A methionine side chain, exposed on a helix and flanked by asparagines, gives this site its character: a greasy patch with polar neighbors that can form hydrogen bonds. A loop carrying two adjacent lysines lies close by. The target is a glutamine amidotransferase domain-containing protein from Clostridiaceae, and the binder is a nanobody, a single antibody domain that touches its target mainly through three loops, CDR1 to CDR3. Every structure and every binding effect described here is computed; none has been measured.

Target sequence: MTYMLSPKALHTMDMEEVCSSCKGGYFHIAPKITKIAVINLGMQKESFMDMVNMKCSLNVFDEDFSINQLNMVPHDVVMVSNGKVDAEKMPMLVDKIKTLIGKKKIFGIGLGQQLVKEAAAQAGAKAWKQEGTIMISEDHKLYCCDMSQQNQLEEIMKYA

Starting binder sequence: EVQLVESGGGLVQAGGSLRLSCAASGFTFSRAYLYWYRQAPGKEREWVAAIANDGETAYADSVKGRFTISRDNSKNTVYLQMNSLKPEDTAVYYCNVKVDTSRGDIDEYWGQGTQVTVSS

Modelled complex:
């Protein structure tokens, strides 16, 4: 099941409602310009609001996301969010992310950084450079941050 | 060589229906994701619908409940059934495919488009 939420509707939802809305599918948050497919591992509501305020259009998936649905919806970037997942799901997530490397621009945030870096290592990506607070594997279109500082979402969005 | 040829566009009254077809060749159709996009005058091209290789579908919010994408792998053809048409559906409709390359990249191909005009 898929939903569309306006920025106004998002302001009134709690976090459990946002997460449950993507179960078994995805839901869409407009407005435009940058289109982000978010693999939501437990991102705070404030982070969604910040991205909407940065004029991002979000298609939000949970940790059990379907590659089919991801490939079917518009996106400029796949973002693997910060959060927390059961250890038993980590290998499946790494395997899914690995299939996207080289095909999509990928942002890895916090836990998402760890998953993206592991997938990249398995895919043979060896060269990373640091630009400010952002770690970059330019040949593979991978951009990561640890969310240790304010404004890292704004910084990583410059690479969108 | 990849080819996509749209047909079925035309002029229709608001509330009417049209069925678009896109005949495809030059790639393994049964394994591909197929897409419909549209572009109205003065606007950016926008995604309308998609269908995965296993038949799973996705739609833009503006067309949900009115448009249906389908595929016939035996004819290498993807369809867009457009019902309850509105003047804002007026656009050139494009068939699109994204094909994985042996290098791990994605090549993207577009048809020439078919005009749909919905009069009030």
């Amino acid at each position: 099941m898929t939903y569309m939420l306006s920025p106004k509707a998002l302001h009134t939802m709690d976090m459990e409602e946002v997460c449950s809305s993507c179960k078994g599918g995805y839901f869409h948050i407009a407005p435009k310009i940058t289109k982000i497919a978010v693999i939501n591992l437990g991102m705070q509501k404030e982070s969604f609001m910040d991205m909407v305020n940065m004029k991002c259009s979000l298609n939000v998936f949970d940790e059990d996301f379907s590659i089919n649905q991801l490939n079917m919806v518009p996106h400029d970037v796949v973002m693997v969010s910060n959060g927390k997942v059961d250890a038993e799901k980590m290998p499946m997530l790494v395997d899914k992310i690995k299939t996207l490397i080289g095909k999509k621009k990928i942002f890895g945030i916090g836990l998402g950084q760890q998953l993206v870096k592991e997938a990249a290592a398995q895919a043979g990506a060896k060269a990373w450079k640091q630009e400010g607070t952002i770690m970059i594997s330019e040949d593979h279109k991978l951009y990561c941050c640890d969310m240790s500082q304010q404004n890292q979402l704004e910084e990583i969005m410059k690479y969108a | 060589e990849v080819q996509l040829v749209e047909s079925g566009g035309g002029l229709v009254q608001a509330g009417g229906s049209l069925r678009l077809s896109c005949a495809a060749s030059g790639f393994t159709f049964s394994r591909a994701y197929l897409y419909w996009y549209r572009q109205a005058p003065g606007k950016e091209r926008e995604w309308v619908a998609a269908i995965a290789n296993d038949g799973e579908t996705a739609y833009a919010d503006s067309v949900k409940g009115r448009f249906t994408i389908s595929r016939d792998n035996s004819k290498n053809t993807v369809y867009l059934q457009m019902n309850s048409l509105k003047p804002e559906d007026t656009a050139v409709y494009y068939c699109n495919v994204k094909v994985d390359t042996s290098r791990g990249d994605i090549d993207e191909y577009w048809g020439q488009g078919t005009q749909v005009t919905v009069s009030s």

Residues are numbered sequentially along each chain, not by an antibody scheme. The methionine is target Met72, and its neighbors include Asn68, Gln69 and Asn71. In the starting model, binder Tyr33 and Tyr35 (CDR1) and Ala50, Glu56 and Ala58 (CDR2) all contact Met72. Binder Asp100 (CDR3) forms a salt bridge with target Lys103, one of the loop lysines. Each variant below is compared with the parent, the best design so far.

### Tyr33Asp/Asp54Asn

Looking at Tyr33Asp/Asp54Asn, the predicted binding verdict is strongly unfavorable, so the parent stays. In the parent, Tyr33 hydrogen-bonds to target Asn68 and lies against Asn68, Asn71 and Met72, while Asp54 also hydrogen-bonds to Asn68. With both replaced, the model finds no placement it trusts. A likely reason is that Asp33 lacks the aromatic ring that covered this patch, though the pair is not separated.

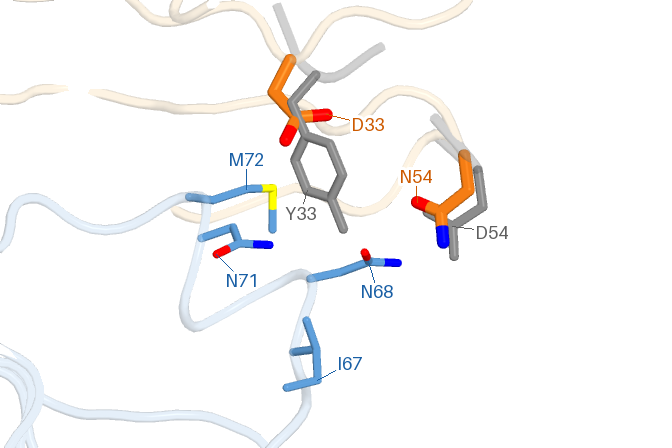
Binder replacements Tyr33Asp and Asp54Asn near target Ile67, Asn68, Asn71 and Met72, with the old side chains gray, the new ones orange and the target's residues blue. Each close-up shows one of several predicted models, with close polar atoms joined by dashes; a bond that most other predictions lack is treated as absent in the text.

### Ala58Ile/Asp105Asn

It seems that Ala58Ile/Asp105Asn, when placed in the parent, is predicted to be very unfavorable to binding. The parent is kept. Ala58 in CDR2 rests on target Met72, and Asp105 in CDR3 only grazes target Gly102. The variant gives no reliable pose, so its new contacts cannot be read. Isoleucine is nonpolar, as Met72 is, but its branched shape may fit poorly here; that is a guess, and Asp105Asn could contribute.

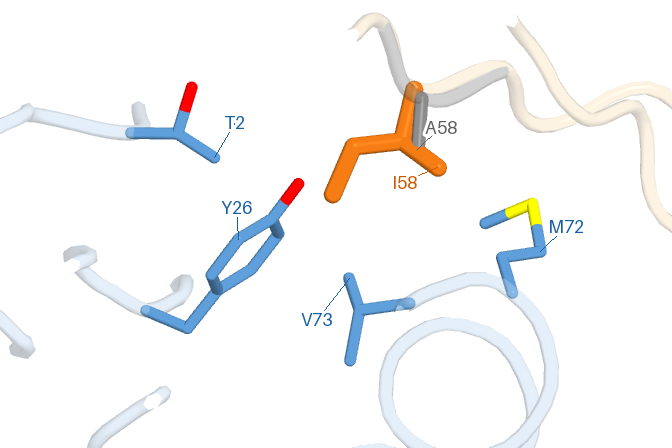
Binder replacement Ala58Ile, laid onto the parent's pose, near target Thr2, Tyr26, Met72 and Val73.

### Ala50Met/Glu56Leu/Asp100Glu

As a result of Ala50Met/Glu56Leu/Asp100Glu, predicted affinity toward the target is lost, by a large margin, and the parent carries on. Ala50 sits against target Met72. Glu56 touches the same methionine and hydrogen-bonds to Gln69, and Asp100 pairs with Lys103. No dependable pose emerges for the variant. Leu56 cannot make the hydrogen bond to Gln69, which may be part of the cost, but three changes at once leave the blame undivided.

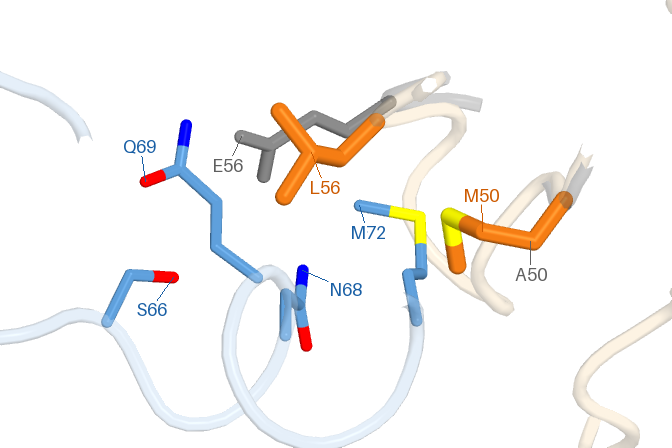
Binder replacements Ala50Met and Glu56Leu, laid onto the parent's pose, near target Ser66, Asn68, Gln69 and Met72.

### Tyr35Arg/Gly104Leu

Variant Tyr35Arg/Gly104Leu behaves as a badly compromised binder in the predictions, and the parent is unchanged. Tyr35 in CDR1 covers target Met72 and hydrogen-bonds to the backbone of Asn71. Gly104 in CDR3 makes only slight contact with Gly102 and Lys103. The model cannot place the variant with confidence. Arg35 probably suits the spot badly because it puts a positive charge beside the nonpolar methionine, but Gly104Leu was not tested apart from it.

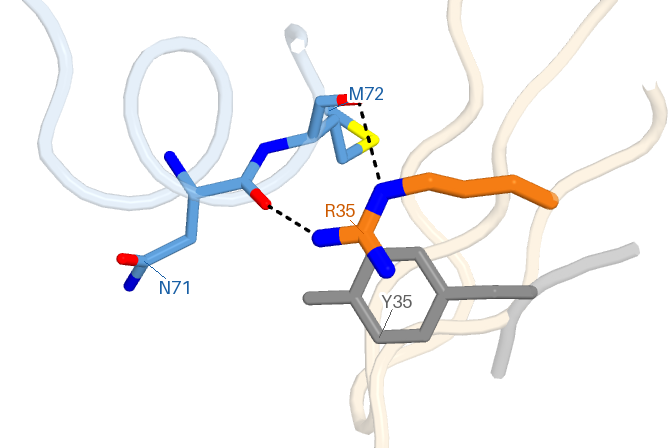
Binder replacement Tyr35Arg near target Asn71 and Met72.

### Asp54Ser/Ala58Val/Ile106Asp

For this binder, Asp54Ser/Ala58Val/Ile106Asp is predicted to hinder binding, and heavily. The parent remains. Asp54 hydrogen-bonds to target Asn68, Ala58 touches Met72, and Ile106 in CDR3 lies on Lys103. Once these are replaced, the modelled interface is no longer trustworthy. The contacts do not explain which change matters: an aspartate near a lysine is not an obvious problem, and serine can still form hydrogen bonds.

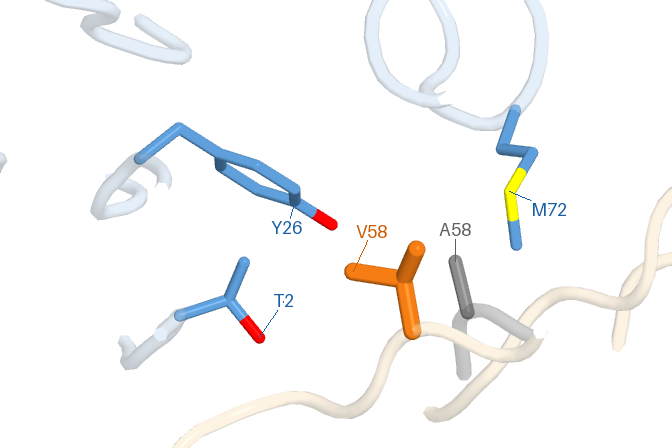
Binder replacement Ala58Val near target Thr2, Tyr26 and Met72.

### Tyr33Glu/Asn53Leu/Asp100Leu

Tyr33Glu/Asn53Leu/Asp100Leu, predicted binding outlook: strongly negative, with the parent retained. Tyr33 spans target Asn68, Asn71 and Met72; Asn53 in CDR2 has only marginal contact with Asn68; Asp100 holds Lys103 through opposite charges. The variant has no reliable pose. Leu100 has no charge with which to hold the lysine, and Glu33 has no ring to lay over the patch, so either loss could plausibly contribute.

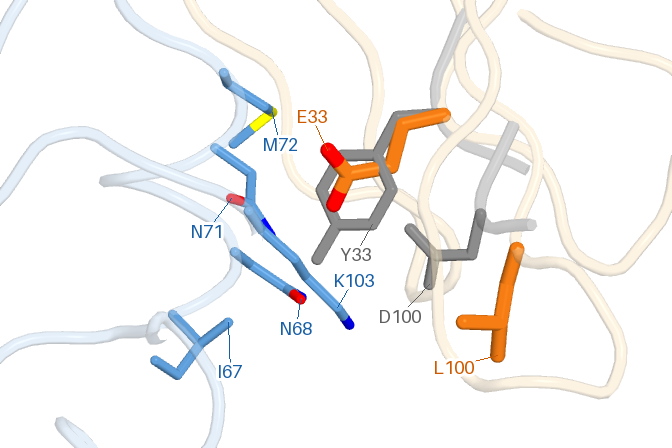
Binder replacements Tyr33Glu and Asp100Leu, laid onto the parent's pose, near target Ile67, Asn68, Asn71, Met72 and Lys103.

### Ala50Tyr

Looking at Ala50Tyr, the predicted binding verdict is strongly unfavorable, and the parent stands. This is a single replacement, so the result belongs to position 50 alone. The small Ala50 sits directly against target Met72, and with tyrosine there the model loses its confident placement. The simplest inference is crowding: a large ring has to fit where a methyl group sat.

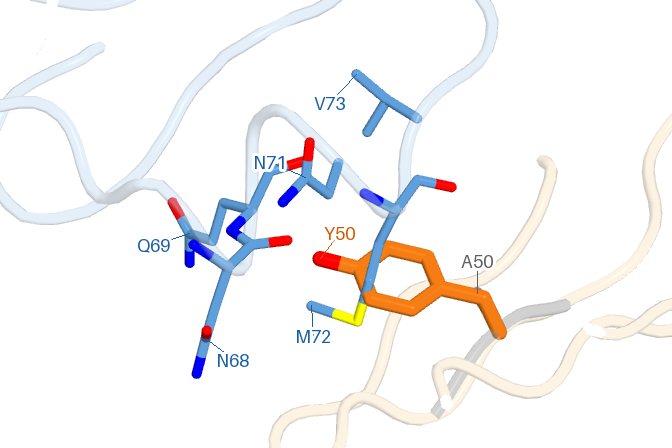
Binder replacement Ala50Tyr, laid onto the parent's pose, near target Asn68, Gln69, Asn71, Met72 and Val73.

### Ala50Phe/Ile51Leu/Asn53His

It seems that Ala50Phe/Ile51Leu/Asn53His, when placed in the parent, is predicted to be very unfavorable to binding, so nothing is carried forward. Ala50 contacts target Met72 closely, whereas Ile51 and Asn53 touch Met72 and Asn68 only lightly. Again no pose can be relied on. Phe50 is nonpolar but bulky, and its size is a reasonable suspect, though the other two changes cannot be cleared.

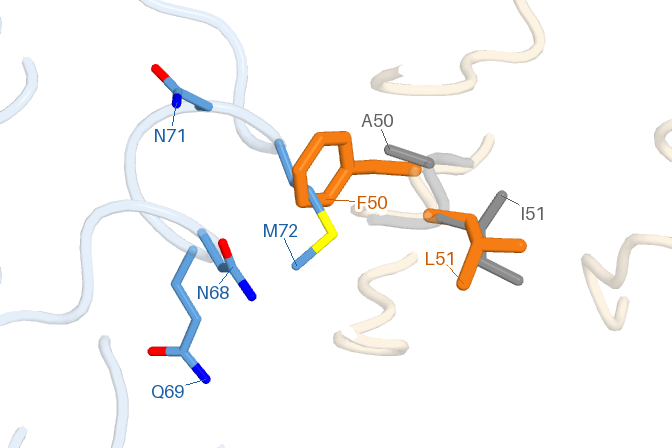
Binder replacements Ala50Phe and Ile51Leu, laid onto the parent's pose, near target Asn68, Gln69, Asn71 and Met72.

### Tyr33Val

As a result of Tyr33Val, predicted affinity toward the target is lost, again by a large margin. The parent is untouched. With only one residue changed, the loss traces to position 33. Tyrosine offers both a ring, set against target Asn68, Asn71 and Met72, and a hydroxyl that can hydrogen-bond to Asn68. Valine is nonpolar but small and offers neither, which probably explains why the model no longer settles on an interface.

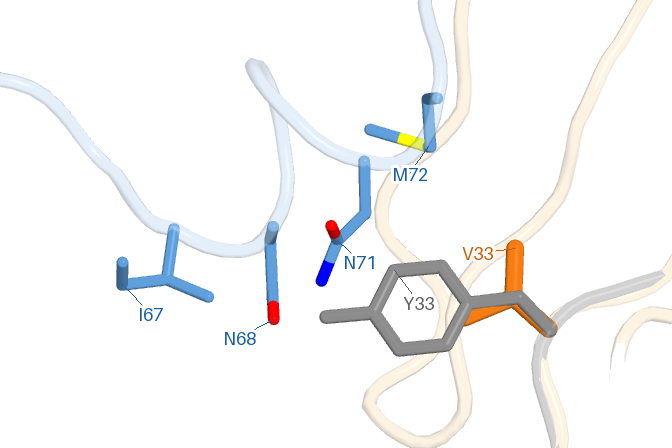
Binder replacement Tyr33Val, laid onto the parent's pose, near target Ile67, Asn68, Asn71 and Met72.

### Tyr33Gly/Ala58Val

Variant Tyr33Gly/Ala58Val behaves as a badly compromised binder in the predictions, and the parent holds. Tyr33 supplies its hydrogen bond to target Asn68 and its broad contact with the helix, while Ala58 touches Met72. The variant yields no credible pose. Glycine removes the Tyr33 side chain altogether, a likely contributor, although Ala58Val changes at the same time.

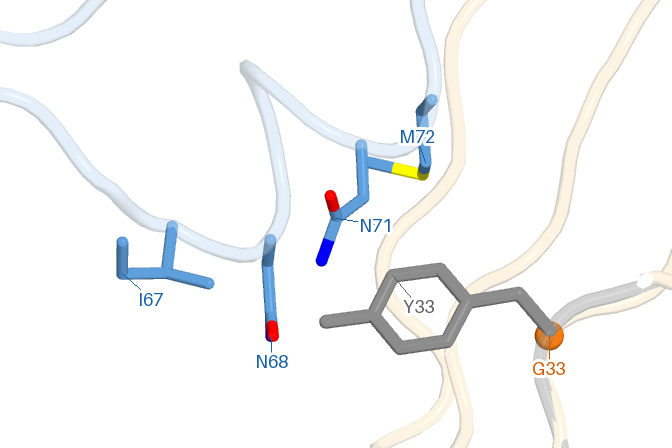
Binder replacement Tyr33Gly, laid onto the parent's pose, near target Ile67, Asn68, Asn71 and Met72.

### Tyr35Leu/Ile51Arg

For this binder, Tyr35Leu/Ile51Arg is predicted to hinder binding by a wide margin, and the parent continues. Tyr35 lies on target Met72 and hydrogen-bonds to the backbone of Asn71; Ile51 merely brushes Met72. No confident arrangement survives. Arg51 is the sharper chemical change, since it brings a long, charged side chain close to a nonpolar residue, but this pair alone cannot show which replacement is responsible.

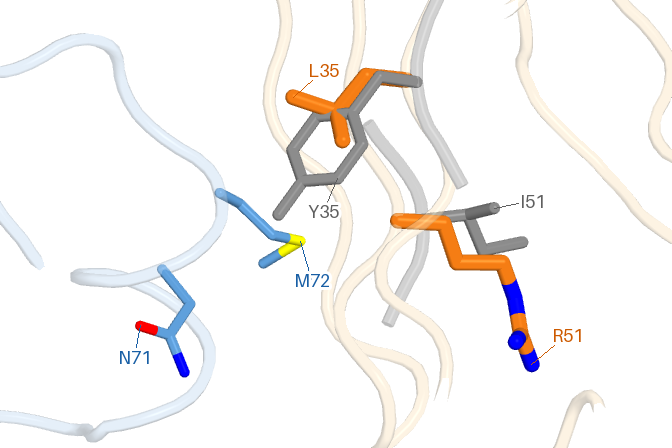
Binder replacements Tyr35Leu and Ile51Arg, laid onto the parent's pose, near target Asn71 and Met72.

### Asn53Glu/Ile106Gln

Asn53Glu/Ile106Gln, predicted binding outlook: positive, and the variant becomes the new parent. Asn53 barely reached target Asn68, and Glu53 makes no lasting contact. Gln106 still lies on Lys103, as Ile106 did. Elsewhere, binder Trp47 gains a hydrogen bond to the backbone of Met72, while Asp61 loses its contact with Met4. Polar glutamine may simply be more at home beside a lysine, but the two replacements share the credit.

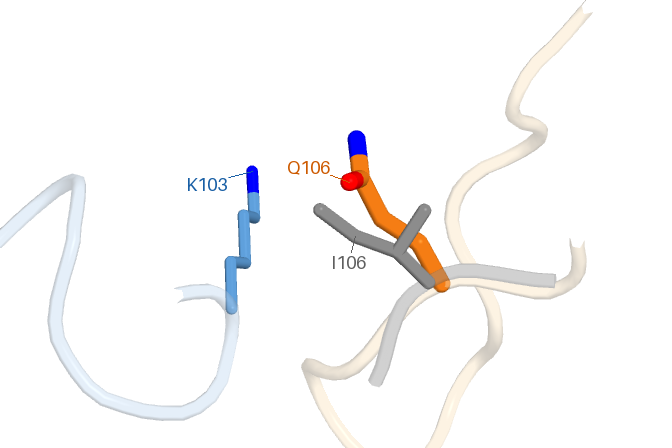
Binder replacement Ile106Gln near target Lys103, with the old binder laid onto the new pose.

### Ala50Ser/Ala58Met/Asp105Gly

Looking at Ala50Ser/Ala58Met/Asp105Gly, the predicted binding verdict is favorable, and these three replacements join the parent. Ser50 keeps the contact with target Met72 and adds a hydrogen bond to its backbone. Met58 reaches beyond Met72 to Gln69 and Val73. Gly105 still only grazes Gly102. Trp47 gives up its hydrogen bond to the Met72 backbone, while Ala52 now touches Met72. The wider nonpolar contact from Met58 plausibly helps, but the trio was not separated.

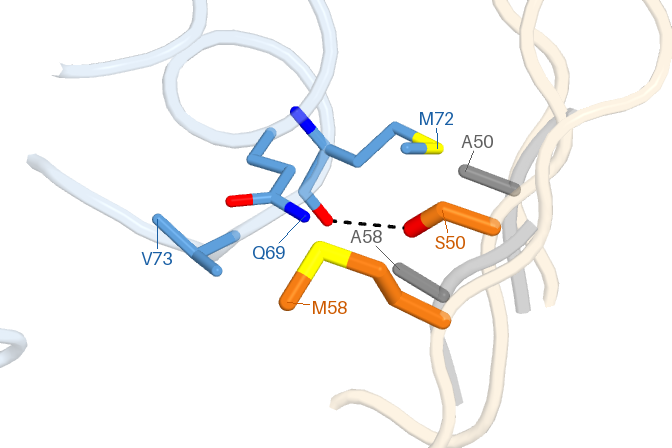
Binder replacements Ala50Ser and Ala58Met near target Gln69, Met72 and Val73.

### Asp100Glu/Gln106Tyr/Asp107Glu

It seems that Asp100Glu/Gln106Tyr/Asp107Glu, when placed in the parent, is predicted to be unfavorable to binding, and the parent is kept. The loss is plain rather than drastic. Glu100 preserves the salt bridge with target Lys103, and position 107 has no steady contact before or after. Tyr106, however, hardly meets Lys103, where Gln106 lay against it, and Ala52 loses its contact with Asn68. The weakened contact at 106 may matter, but the replacements came together.

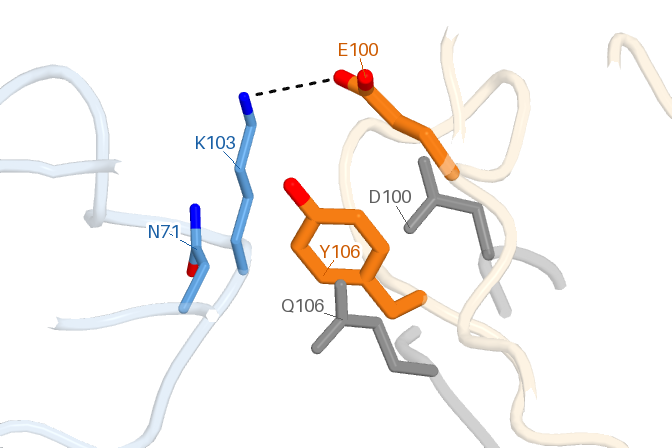
Binder replacements Asp100Glu and Gln106Tyr near target Asn71 and Lys103.

### Tyr35Leu

As a result of Tyr35Leu, predicted affinity toward the target is gained, and the variant becomes the parent. Being a single replacement, it earns the credit in this background. Leu35 stays on target Met72 but gives up tyrosine's hydrogen bond to the Asn71 backbone. Binder Lys98 now makes a hydrogen bond to that backbone, Trp47 regains its bond to the Met72 backbone, and Asp100 sits closer against Lys103. In exchange, Tyr33 loses contact with Met72, and Glu56 loses a hydrogen bond to Asn68. The new polar contacts probably outweigh those losses.

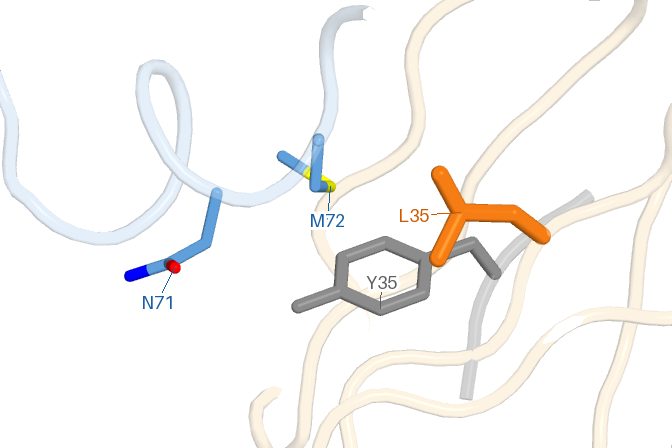
Binder replacement Tyr35Leu near target Asn71 and Met72.

### Ile51Val/Glu56Asn

Variant Ile51Val/Glu56Asn behaves as a badly compromised binder in the predictions, and the parent stays. Val51 grazes target Met72 much as Ile51 did. Asn56 loses the hydrogen bond to Gln69 and most of its contact with Met72, and Leu35 also comes away from Met72. Asparagine is shorter than glutamate, which may explain the lost reach, though the pair was tested only together.

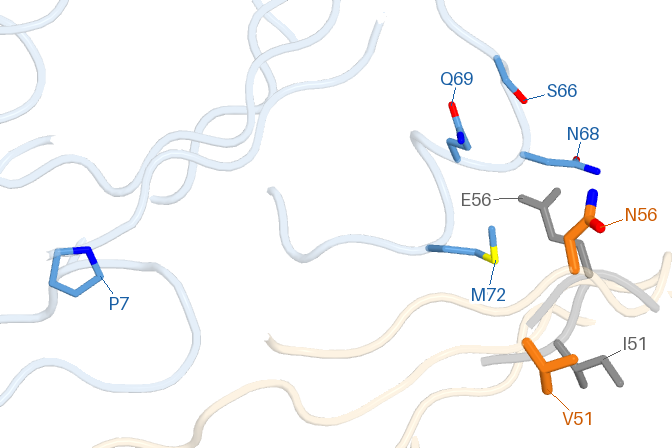
Binder replacements Ile51Val and Glu56Asn near target Pro7, Ser66, Asn68, Gln69 and Met72.

### Tyr33Lys

For this binder, Tyr33Lys is predicted to hinder binding severely, so the parent is unchanged. Tyr33 now hydrogen-bonds to both target Asn68 and Asn71 and lies against both. With lysine there, the model again has no pose to trust. Lysine is long and can hydrogen-bond, but it has no aromatic ring, and that is the likeliest shortfall.

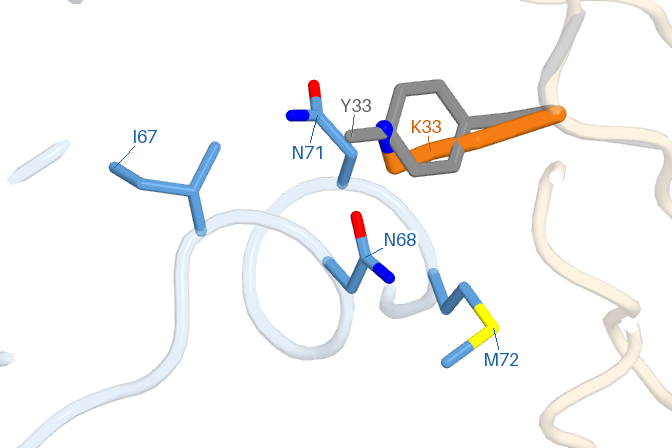
Binder replacement Tyr33Lys, laid onto the parent's pose, near target Ile67, Asn68, Asn71 and Met72.

### The final design

The overall best is the parent that emerged from Tyr35Leu. It also carries Asn53Glu, Ile106Gln, Ala50Ser, Ala58Met and Asp105Gly, and is predicted to bind far better than the starting design.

Final binder sequence: EVQLVESGGGLVQAGGSLRLSCAASGFTFSRAYLLWYRQAPGKEREWVASIAEDGETMYADSVKGRFTISRDNSKNTVYLQMNSLKPEDTAVYYCNVKVDTSRGGQDEYWGQGTQVTVSS

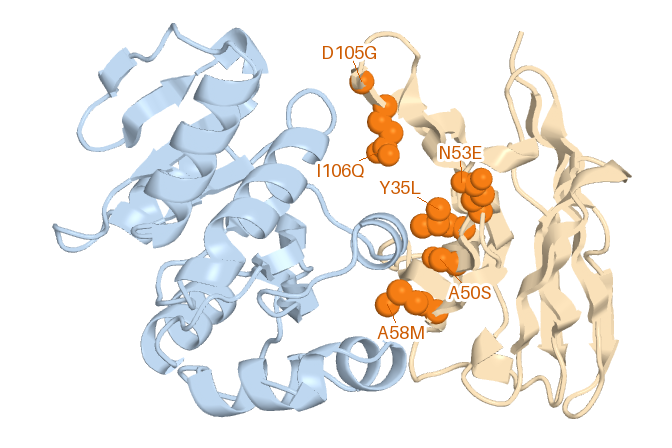
The whole final complex, with the target pale blue, the binder pale orange and the side chains that differ from the start shown as orange spheres.

### What this target wants from a binder

The predictions favor a binder that covers target Met72 with well-fitted nonpolar contacts and satisfies the polar groups around it. Position 33 is the clearest case. It wants tyrosine: valine and lysine each fail alone, and aspartate, glutamate and glycine fail in combinations. Position 35 favors leucine in the later background; arginine appears only in a failed pair, and leucine itself failed earlier alongside Ile51Arg.

Position 50 should stay small. Tyrosine fails there alone, and methionine and phenylalanine fail in company, while serine belongs to a favorable trio. At 58, unbranched methionine appears in that same trio, whereas isoleucine and valine appear only in failed combinations. Glu56 and Asp54 are best kept for their hydrogen bonds to Gln69 and Asn68, although their replacements were never tested alone.

Near Lys103, keep an acidic residue at 100. Aspartate is the safer choice, since glutamate appears only in losing combinations, even where it holds the salt bridge. At 106, glutamine looks preferable to tyrosine or aspartate, with the same caution about combined changes. One loose end remains: binder Lys98 bonds usefully to the Asn71 backbone but sits near target Lys104, which has the same charge. Above all, avoid bulk at 50 and the loss of the ring at 33.